# Antibody side chains at the surface of ribosomal protein uL30

The target was large ribosomal subunit protein uL30: MSKTKEGTIKVKLVRSLIGIPEKQRRIVRALGLRKLNKIRIHKDTSSIRGMITKVNHLVIVERDKK

The starting antibody Fv, numbered sequentially along each chain, was: VH: EVQLVESGGGLVQPGGSLRLSCAASGFTLSSYFIHWVRQSPGKGLEWVARIQTDLDSIRYADSVKGRFTISADTSKNTAYLQMNSLRAEDTAIYYCSRQDESLWNALDYWGQGTLVTVSS VL: DIQMTQSPILLSASVGDRVTITCRASQDVYFGVAWYQQRTNGSPRLLIYSDSSLASGVPSRFSGSRSGTDFTLTISSLQPEDEADYYCQQFYRGRLTFGAGTKVEIK

A model of the two together, with the target as the first chain:
């Protein structure tokens, strides 16, 4: 834990953005997710985790299992 | 010092209405998900609703959708649960709680709870 | 229709015992499982988040683990103050679901 190799998080958009408030859509776009079922790989940082949490009803994640 | 204090519980007849309050201190309520969770002797802990004001994000459990409304007044740092068309099965202790994003979906602070009794 | 099957419902143990509580999820859990303690007349208290991460101020005798869809809370050496109800919690599609609870009592 004192020096952690940065892992990755796979994020997938699993709900339609139709009818979703713009503030939430901005977060989904910032995660690089523009289409249903789109997947993006991000570095596992506190910033990325915060964004995912804010839209956790729209996305699913796969943690880096190796 | 993060605190959540629920109020507004009481005895109400079936079909009646009640409004619960969740007064927050030690943090800006509008920046966090605030949840209502209820607890009854026979059914344990049951999630009711959540709100995140800055994100315009509200969700309800199916058992309360259409009858309950969660809201917040950011100037008072307070969340509310308006409960209409109350039923006997809504009898429970109602907690409000905070979700910290660094803890994923965990609820890190809980209030003391307020009792709602729906009885003829 | 997510189910969290928590076992045992009641656990009676002596001070110093190793105690294990299990939750089984009916499907994959993407965001992890949290565990809560609730003492008599108290509010729930977060113990563990993200399967195995210890919440602030929680004694190190508490630990969590995951194997597939089985999640475990362990108390390595039961103390008198650990007499309480324990609940697991998962998240799916904007909804939180709790296990039915495990009552831990001291013999």
């Amino acid at each position: 834990m004192s020096k952690t190799k940065e892992g990755t998080i796979k994020v997938k958009l699993v709900r339609s953005l139709i009818g979703i408030p713009e503030k939430q859509r901005r977060i989904v776009r910032a995660l690089g997710l523009r289409k249903l079922n789109k997947i993006r790989i991000h570095k596992d940082t506190s910033s990325i985790r915060g964004m995912i949490t804010k839209v956790n009803h729209l996305v699913i994640v796969e943690r880096d299992k190796k | 010092e993060v605190q959540l204090v629920e109020s507004g519980g009481g005895l109400v007849q079936p079909g009646g209405s009640l409004r619960l309050s969740c007064a927050a201190s030690g943090f800006t309520l509008s920046s966090y998900f605030i949840h209502w969770v209820r607890q009854s002797p026979g059914k344990g802990l049951e999630w009711v609703a959540r709100i995140q004001t800055d994100l315009d994000s509200i969700r309800y459990a199916d058992s309360v959708k259409g009858r309950f409304t969660i809201s917040a007044d950011t100037s008072k740092n307070t969340a509310y649960l308006q409960m209409n068309s109350l039923r006997a099965e809504d009898t429970a202790i109602y907690y409000c709680s905070r979700q910290d994003e660094s803890l994923w979906n965990a609820l890190d602070y809980w209030g003391q709870g307020t009792l709602v009794t729906v009885s003829s | 229709d997510i189910q969290m099957t928590q076992s045992p419902i009641l656990l009676s143990a002596s001070v110093g015992d190793r105690v294990t509580i299990t939750c089984r999820a009916s499907q994959d859990v993407y965001f992890g499982v949290a565990w809560y303690q609730q003492r008599t007349n108290g509010s729930p208290r977060l113990l563990i988040y993200s399967d195995s991460s210890l919440a602030s101020g929680v004694p190190s005798r508490f630990s969590g683990s995951r194997s597939g869809t089985d999640f475990t809370l362990t108390i390595s050496s039961l103390q008198p103050e650990d007499e309480a109800d324990y609940y697991c919690q998962q998240f799916y599609r904007g909804r939180l679901t709790f296990g039915a609870g495990t009552k831990v009592e001291i013999k």

All structures and binding outcomes described here were computed, and none was tested by experiment.

## The VL loops and the tip of CDR-H3

The first variant was VL Y30->F/G94->A. In the starting design, which served as the first template, VL Y30 rested against target I60 and VL G94 grazed target H57. In predicted binding, the comparison was a tie, and the template was kept. F30 lay against target I9, R49 and V61, and A94 met H57. Meanwhile, VL F31 lost target N56 and V61, and VH E101 lost target T53, so gains and losses may have cancelled.

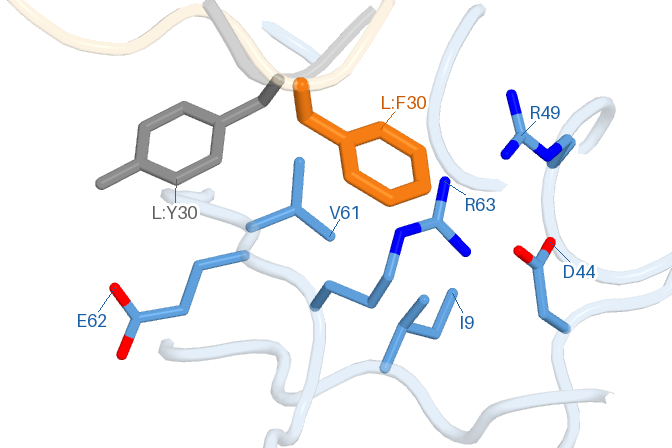
VL Y30->F, with the old binder laid onto the new pose, showing the old side chain in gray, the new one in orange, and target residues including I9, R49 and V61 in blue. Dashes in these pictures mark polar contacts in a single prediction; the discussion ignores those that don't recur across predictions.

VL Y30->W put a larger ring in place of the tyrosine on target I60. This was predicted to leave binding about the same, and it was not adopted. W30 held I60 and also reached target E62, but the extra surface apparently added little.

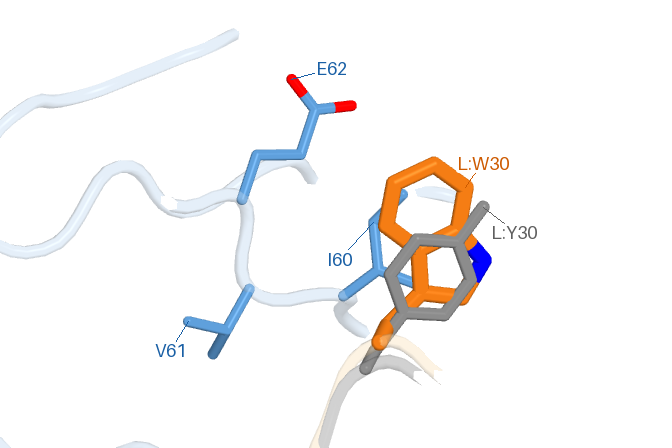
VL Y30->W beside target I60, V61 and E62.

VH W104->Q/VL Y30->I replaced two aromatic residues: W104, which lay against target R49 and I52, and Y30, on target I60. Our model estimated that the pair greatly diminished binding, so the template stayed. The variant could not be placed reliably on the target. Losing the broad tryptophan surface was a plausible cause, although neither substitution was tested alone.

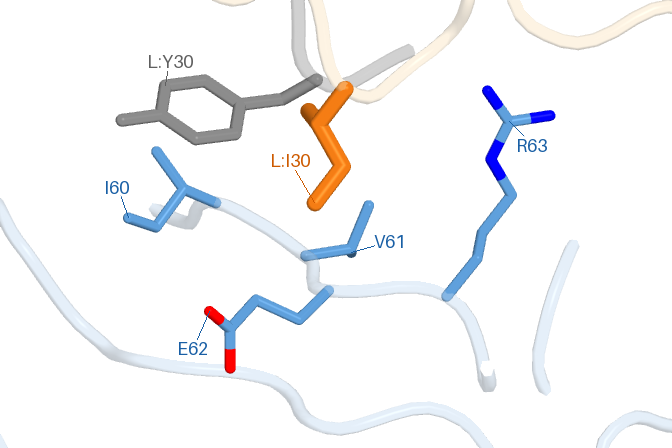
VL Y30->I, laid onto the earlier design's pose, near target I60, V61, E62 and R63.

## CDR-H2 and CDR-L3

VH Q52->H changed a CDR-H2 residue that had no consistent contact with the target. Once it was introduced, the antibody became a tighter binder in the prediction, and this variant became the template. H52 made no consistent contact either, so the contacts did not explain the gain.

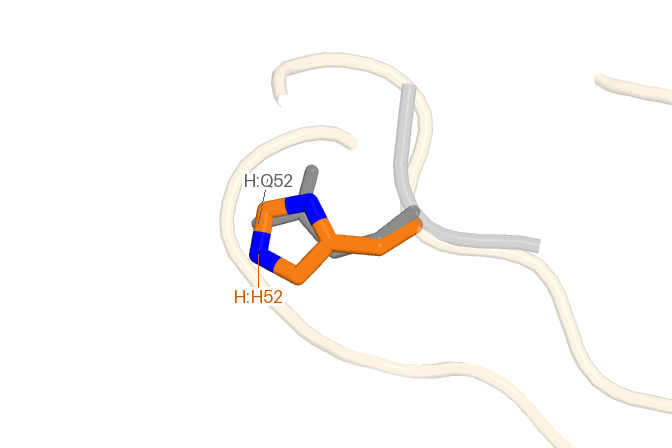
VH Q52->H, with no target residue near enough to be drawn.

Next came VH L55->I/VL F91->M. L55 had a backbone hydrogen bond to target Q24 and leaned on K54, while F91 covered target N56. Against the template, the predicted advantage went to the variant, and both substitutions were carried forward. I55 kept the leucine's contacts and added packing against Q24, and M91 stayed on N56. Elsewhere, VH F33 reached target T53, VH S102 gained a backbone hydrogen bond to target R49, and VH D56 recovered its original salt bridge with target K23. VH R59 moved clear of the like-charged target R15, though VL F31 lost target I52. The reshaped side chains may have let the whole interface settle better, but their contributions could not be separated.

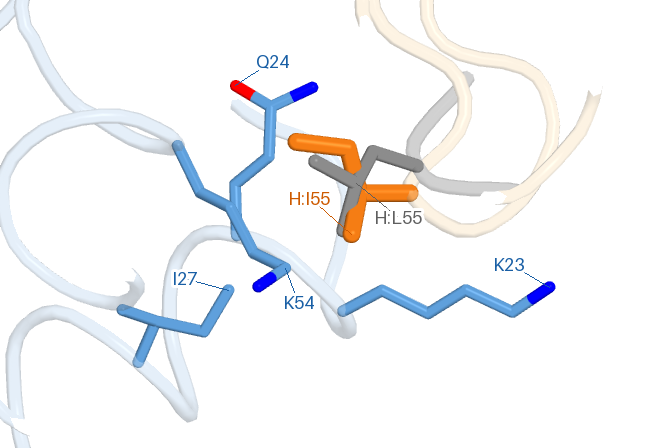
VH L55->I among target K23, Q24, I27 and K54.

VL M91->Y returned a ring, now bearing a hydroxyl, to the position against target N56. It was predicted to make a poorer binder, and M91 was retained. Y91 packed against N56 and formed hydrogen bonds to it and to the backbone of target N56 and H57. VH N105 also bonded to N56 and VL F31 regained target I52, while VH W104 lost target V61. Burying polar groups means stripping away their water, and the new bonds may not have repaid that cost.

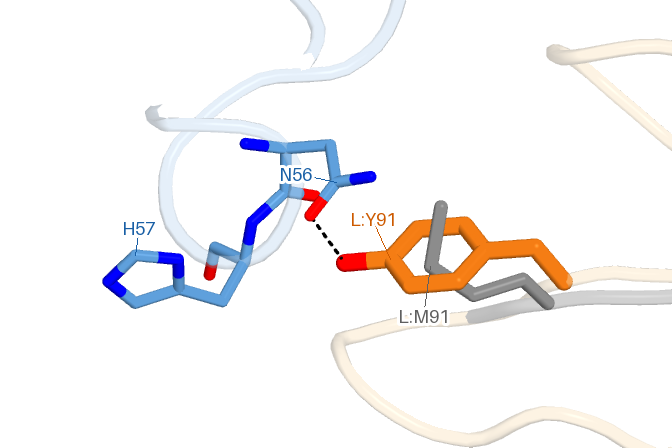
VL M91->Y next to target N56 and H57.

## CDR-H3, CDR-L1 and CDR-H1

VH E101->H/W104->S altered two CDR-H3 residues. E101 lay along target G50, T53 and K54, with a backbone hydrogen bond to T53 and a salt bridge to K54. W104 by now spanned target I9, R49, I52 and V61. The model estimated a large loss of binding, and the pair was dropped. No dependable pose emerged, probably because a charge pair and a large nonpolar contact were removed together.

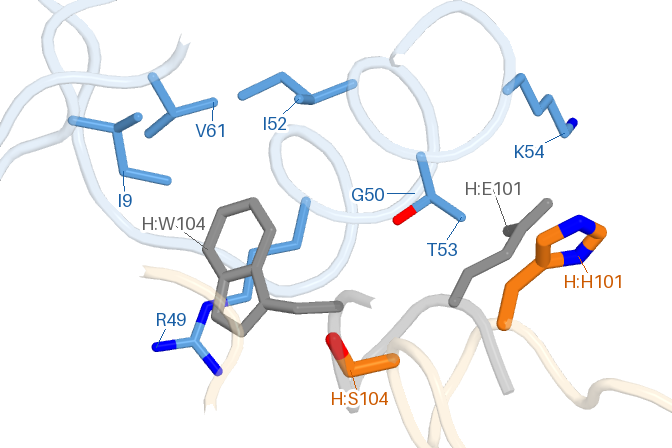
VH E101->H/W104->S with target residues including I9, R49, I52, T53 and K54.

VL Y30->S exchanged the ring on target I60 for a small polar side chain. With this substitution, the antibody became a weaker binder in the model, so tyrosine stayed. S30 still touched I60 and added a hydrogen bond to the backbone of target V61, while VH W104 traded target V61 for R63. Since the phenylalanine and tryptophan variants had held level, aromatic bulk seemed to matter more here than an added hydrogen bond.

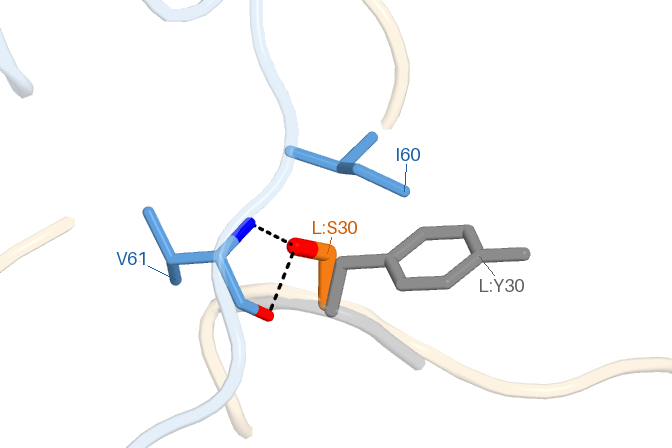
VL Y30->S beside target I60 and V61.

VH E101->T shortened and neutralized the glutamate that lay on target G50 and T53 and paired with K54. The predicted advantage went to the template, which was kept. T101 preserved the packing and backbone hydrogen bond at T53 but reached neither G50 nor K54. VH F33 also lost T53, and VL D51 lost its salt bridge with target R63. This single substitution suggested that the glutamate's length and negative charge suited the lysine on this target helix.

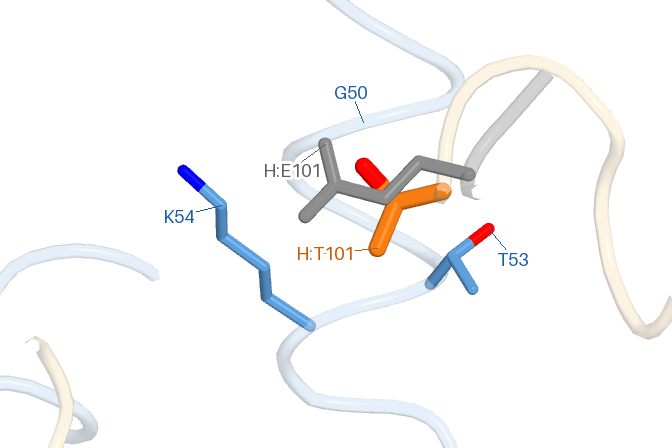
VH E101->T facing target G50, T53 and K54.

VH F33->Y/VL G32->L enlarged a residue in each chain. F33 sat against target T53 and K54, and G32 only brushed target R63. The pair was predicted to make a better binder and became the new template. Y33 stayed on K54 and hydrogen-bonded to its backbone, while L32 met target V61. VH H52 now touched K54 as well. VL Y30 and F31 gained target E62, with F31 giving up N56, V59 and I60. The added hydroxyl, the nonpolar cover over V61, or both could have produced the gain.

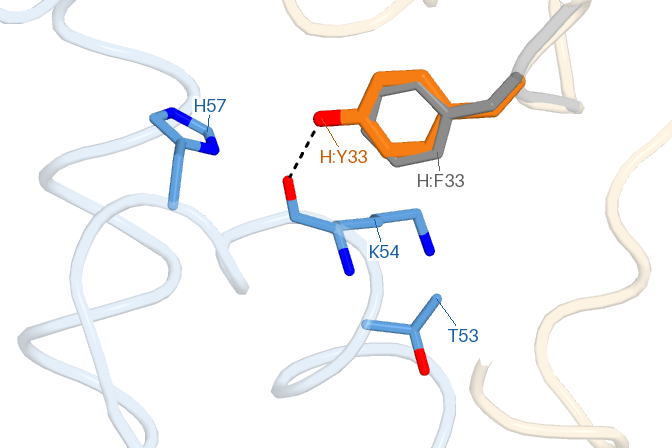
VH F33->Y with target T53, K54 and H57.

## Polar contacts in CDR-L2, CDR-H2 and CDR-L3

In VL D51->E/G94->T, the outgoing aspartate formed a salt bridge with target R63, and the glycine skimmed target N56 and H57. Our model estimated that binding fell sharply, and the template stood. E51 found no stable partner, and T94 remained at the fringe of N56 and H57. VL R66 came near the like-charged R63, and the salt bridge from VH D56 to target K23 disappeared, among other shifts. The longer acid may have fitted R63 poorly despite its unchanged charge, although threonine could also have strained the loop at the former glycine.

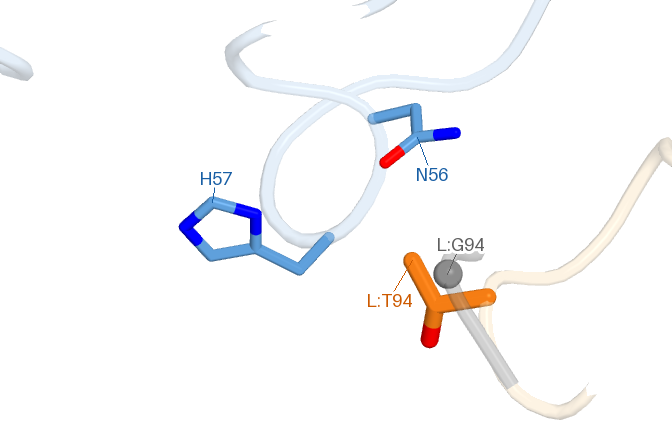
VL G94->T near target N56 and H57.

VH S57->D placed a negative charge where serine had made only glancing contact with target Q24 and H57. Once it was introduced, the antibody became a far weaker predicted binder, and serine was kept. There was no trustworthy pose from which to read contacts. A second carboxylate directly beside VH D56 may have disturbed the loop or been costly to bury.

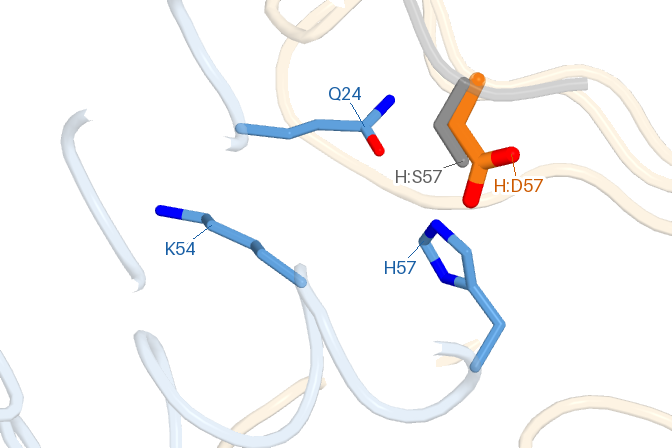
VH S57->D with target Q24, K54 and H57.

VL R93->G removed a side chain that lay across target V14 and I60 and hydrogen-bonded to the backbone of H57. In computed binding, the template had the advantage and remained in place. G93 scarcely reached target N56 and H57. The arginine had sat near the like-charged target R15 in the starting design, yet in this template its long stem and polar tip both appeared useful. Glycine may also have loosened the loop.

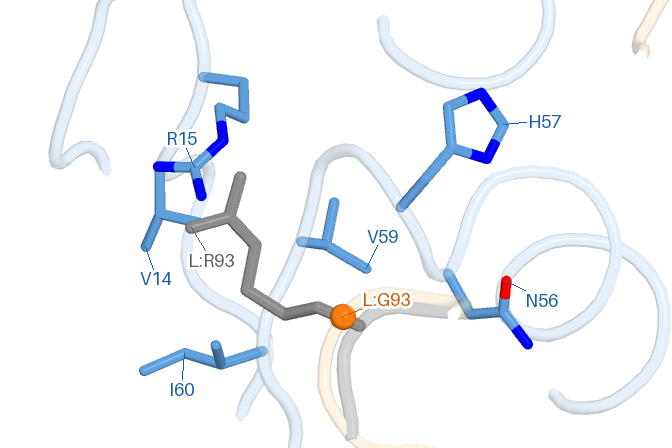
VL R93->G near target residues including V14, R15, H57 and I60.

VH R50->W/D56->T replaced two charged CDR-H2 residues. R50 hydrogen-bonded to target N56 and H57, while D56 touched target P21, paired with K23 and made a backbone hydrogen bond to Q24. The variant was predicted to be a much poorer binder and was set aside. Its position on the target was uncertain. Lost polar bonds or crowding by tryptophan could have been responsible, and neither substitution could be singled out.

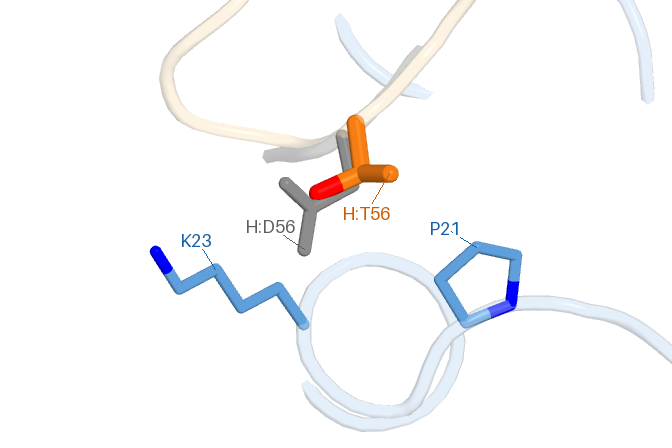
VH D56->T beside target P21 and K23.

VL S50->A took the hydroxyl from a residue that had a backbone hydrogen bond to target R63. The model estimated that binding was essentially unchanged, and the template was retained. A50 had no lasting contact, VH E101 and S102 lost their backbone hydrogen bonds to the target, and VL F31 lost target V61. In exchange, VL Y30 reached V61 and VL G94 bonded backbone to backbone with target N56, which may have compensated.

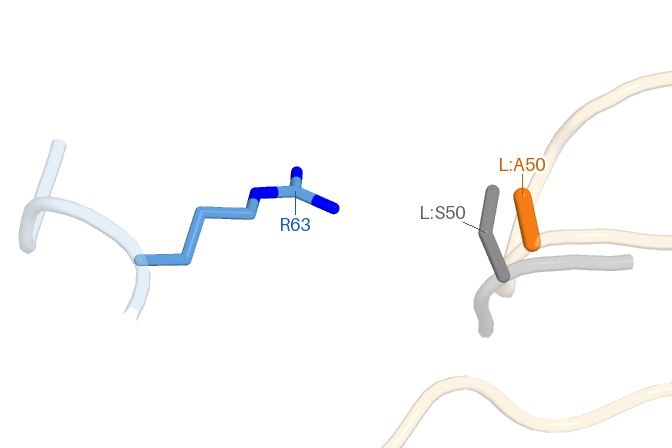
VL S50->A next to target R63.

## The interface as a whole

The best design carried VH F33->Y/Q52->H/L55->I and VL G32->L/F91->M, and it was predicted to bind far better than the starting antibody.

Its sequence was: VH: EVQLVESGGGLVQPGGSLRLSCAASGFTLSSYYIHWVRQSPGKGLEWVARIHTDIDSIRYADSVKGRFTISADTSKNTAYLQMNSLRAEDTAIYYCSRQDESLWNALDYWGQGTLVTVSS VL: DIQMTQSPILLSASVGDRVTITCRASQDVYFLVAWYQQRTNGSPRLLIYSDSSLASGVPSRFSGSRSGTDFTLTISSLQPEDEADYYCQQMYRGRLTFGAGTKVEIK

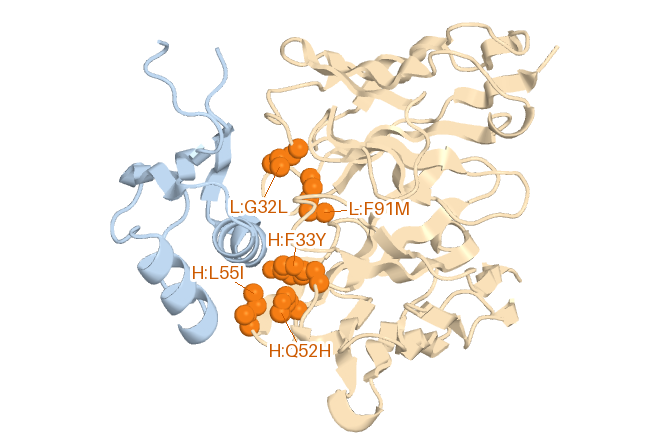
The final complex, with the target in pale blue, the binder in pale orange, and side chains that differ from the start as orange spheres.

Along the target helix from R49 to H57, the predictions favored a long acidic side chain at VH 101 to pair with K54, and a broad aromatic at VH 104 to cover I9, R49, I52 and V61. VH Y33 and I55 added packing around K54, and VH R50 supplied hydrogen bonds to N56 and H57. On either side, aspartates at VH 56 and VL 51 met target K23 and R63. Of these binder positions, only VH 101 was tested alone, so the case for the others rested on paired substitutions and modelled contacts.

In VL, the predictions favored an aromatic ring at 30, methionine over tyrosine at 91, and the long arginine at 93 across target V14 and I60. Leucine at VL 32, against target V61, was favored together with VH Y33. Histidine was preferred to glutamine at VH 52, for no clear structural reason.

The predictions argued against shrinking VH E101, VL Y30 or VL R93, against an aspartate at VH 57, and against the paired substitutions that removed VH W104 or the charged contacts of CDR-H2 and CDR-L2. Extra hydrogen bonds did not by themselves ensure better predicted binding, and the favored design kept its salt bridges and broad packing together.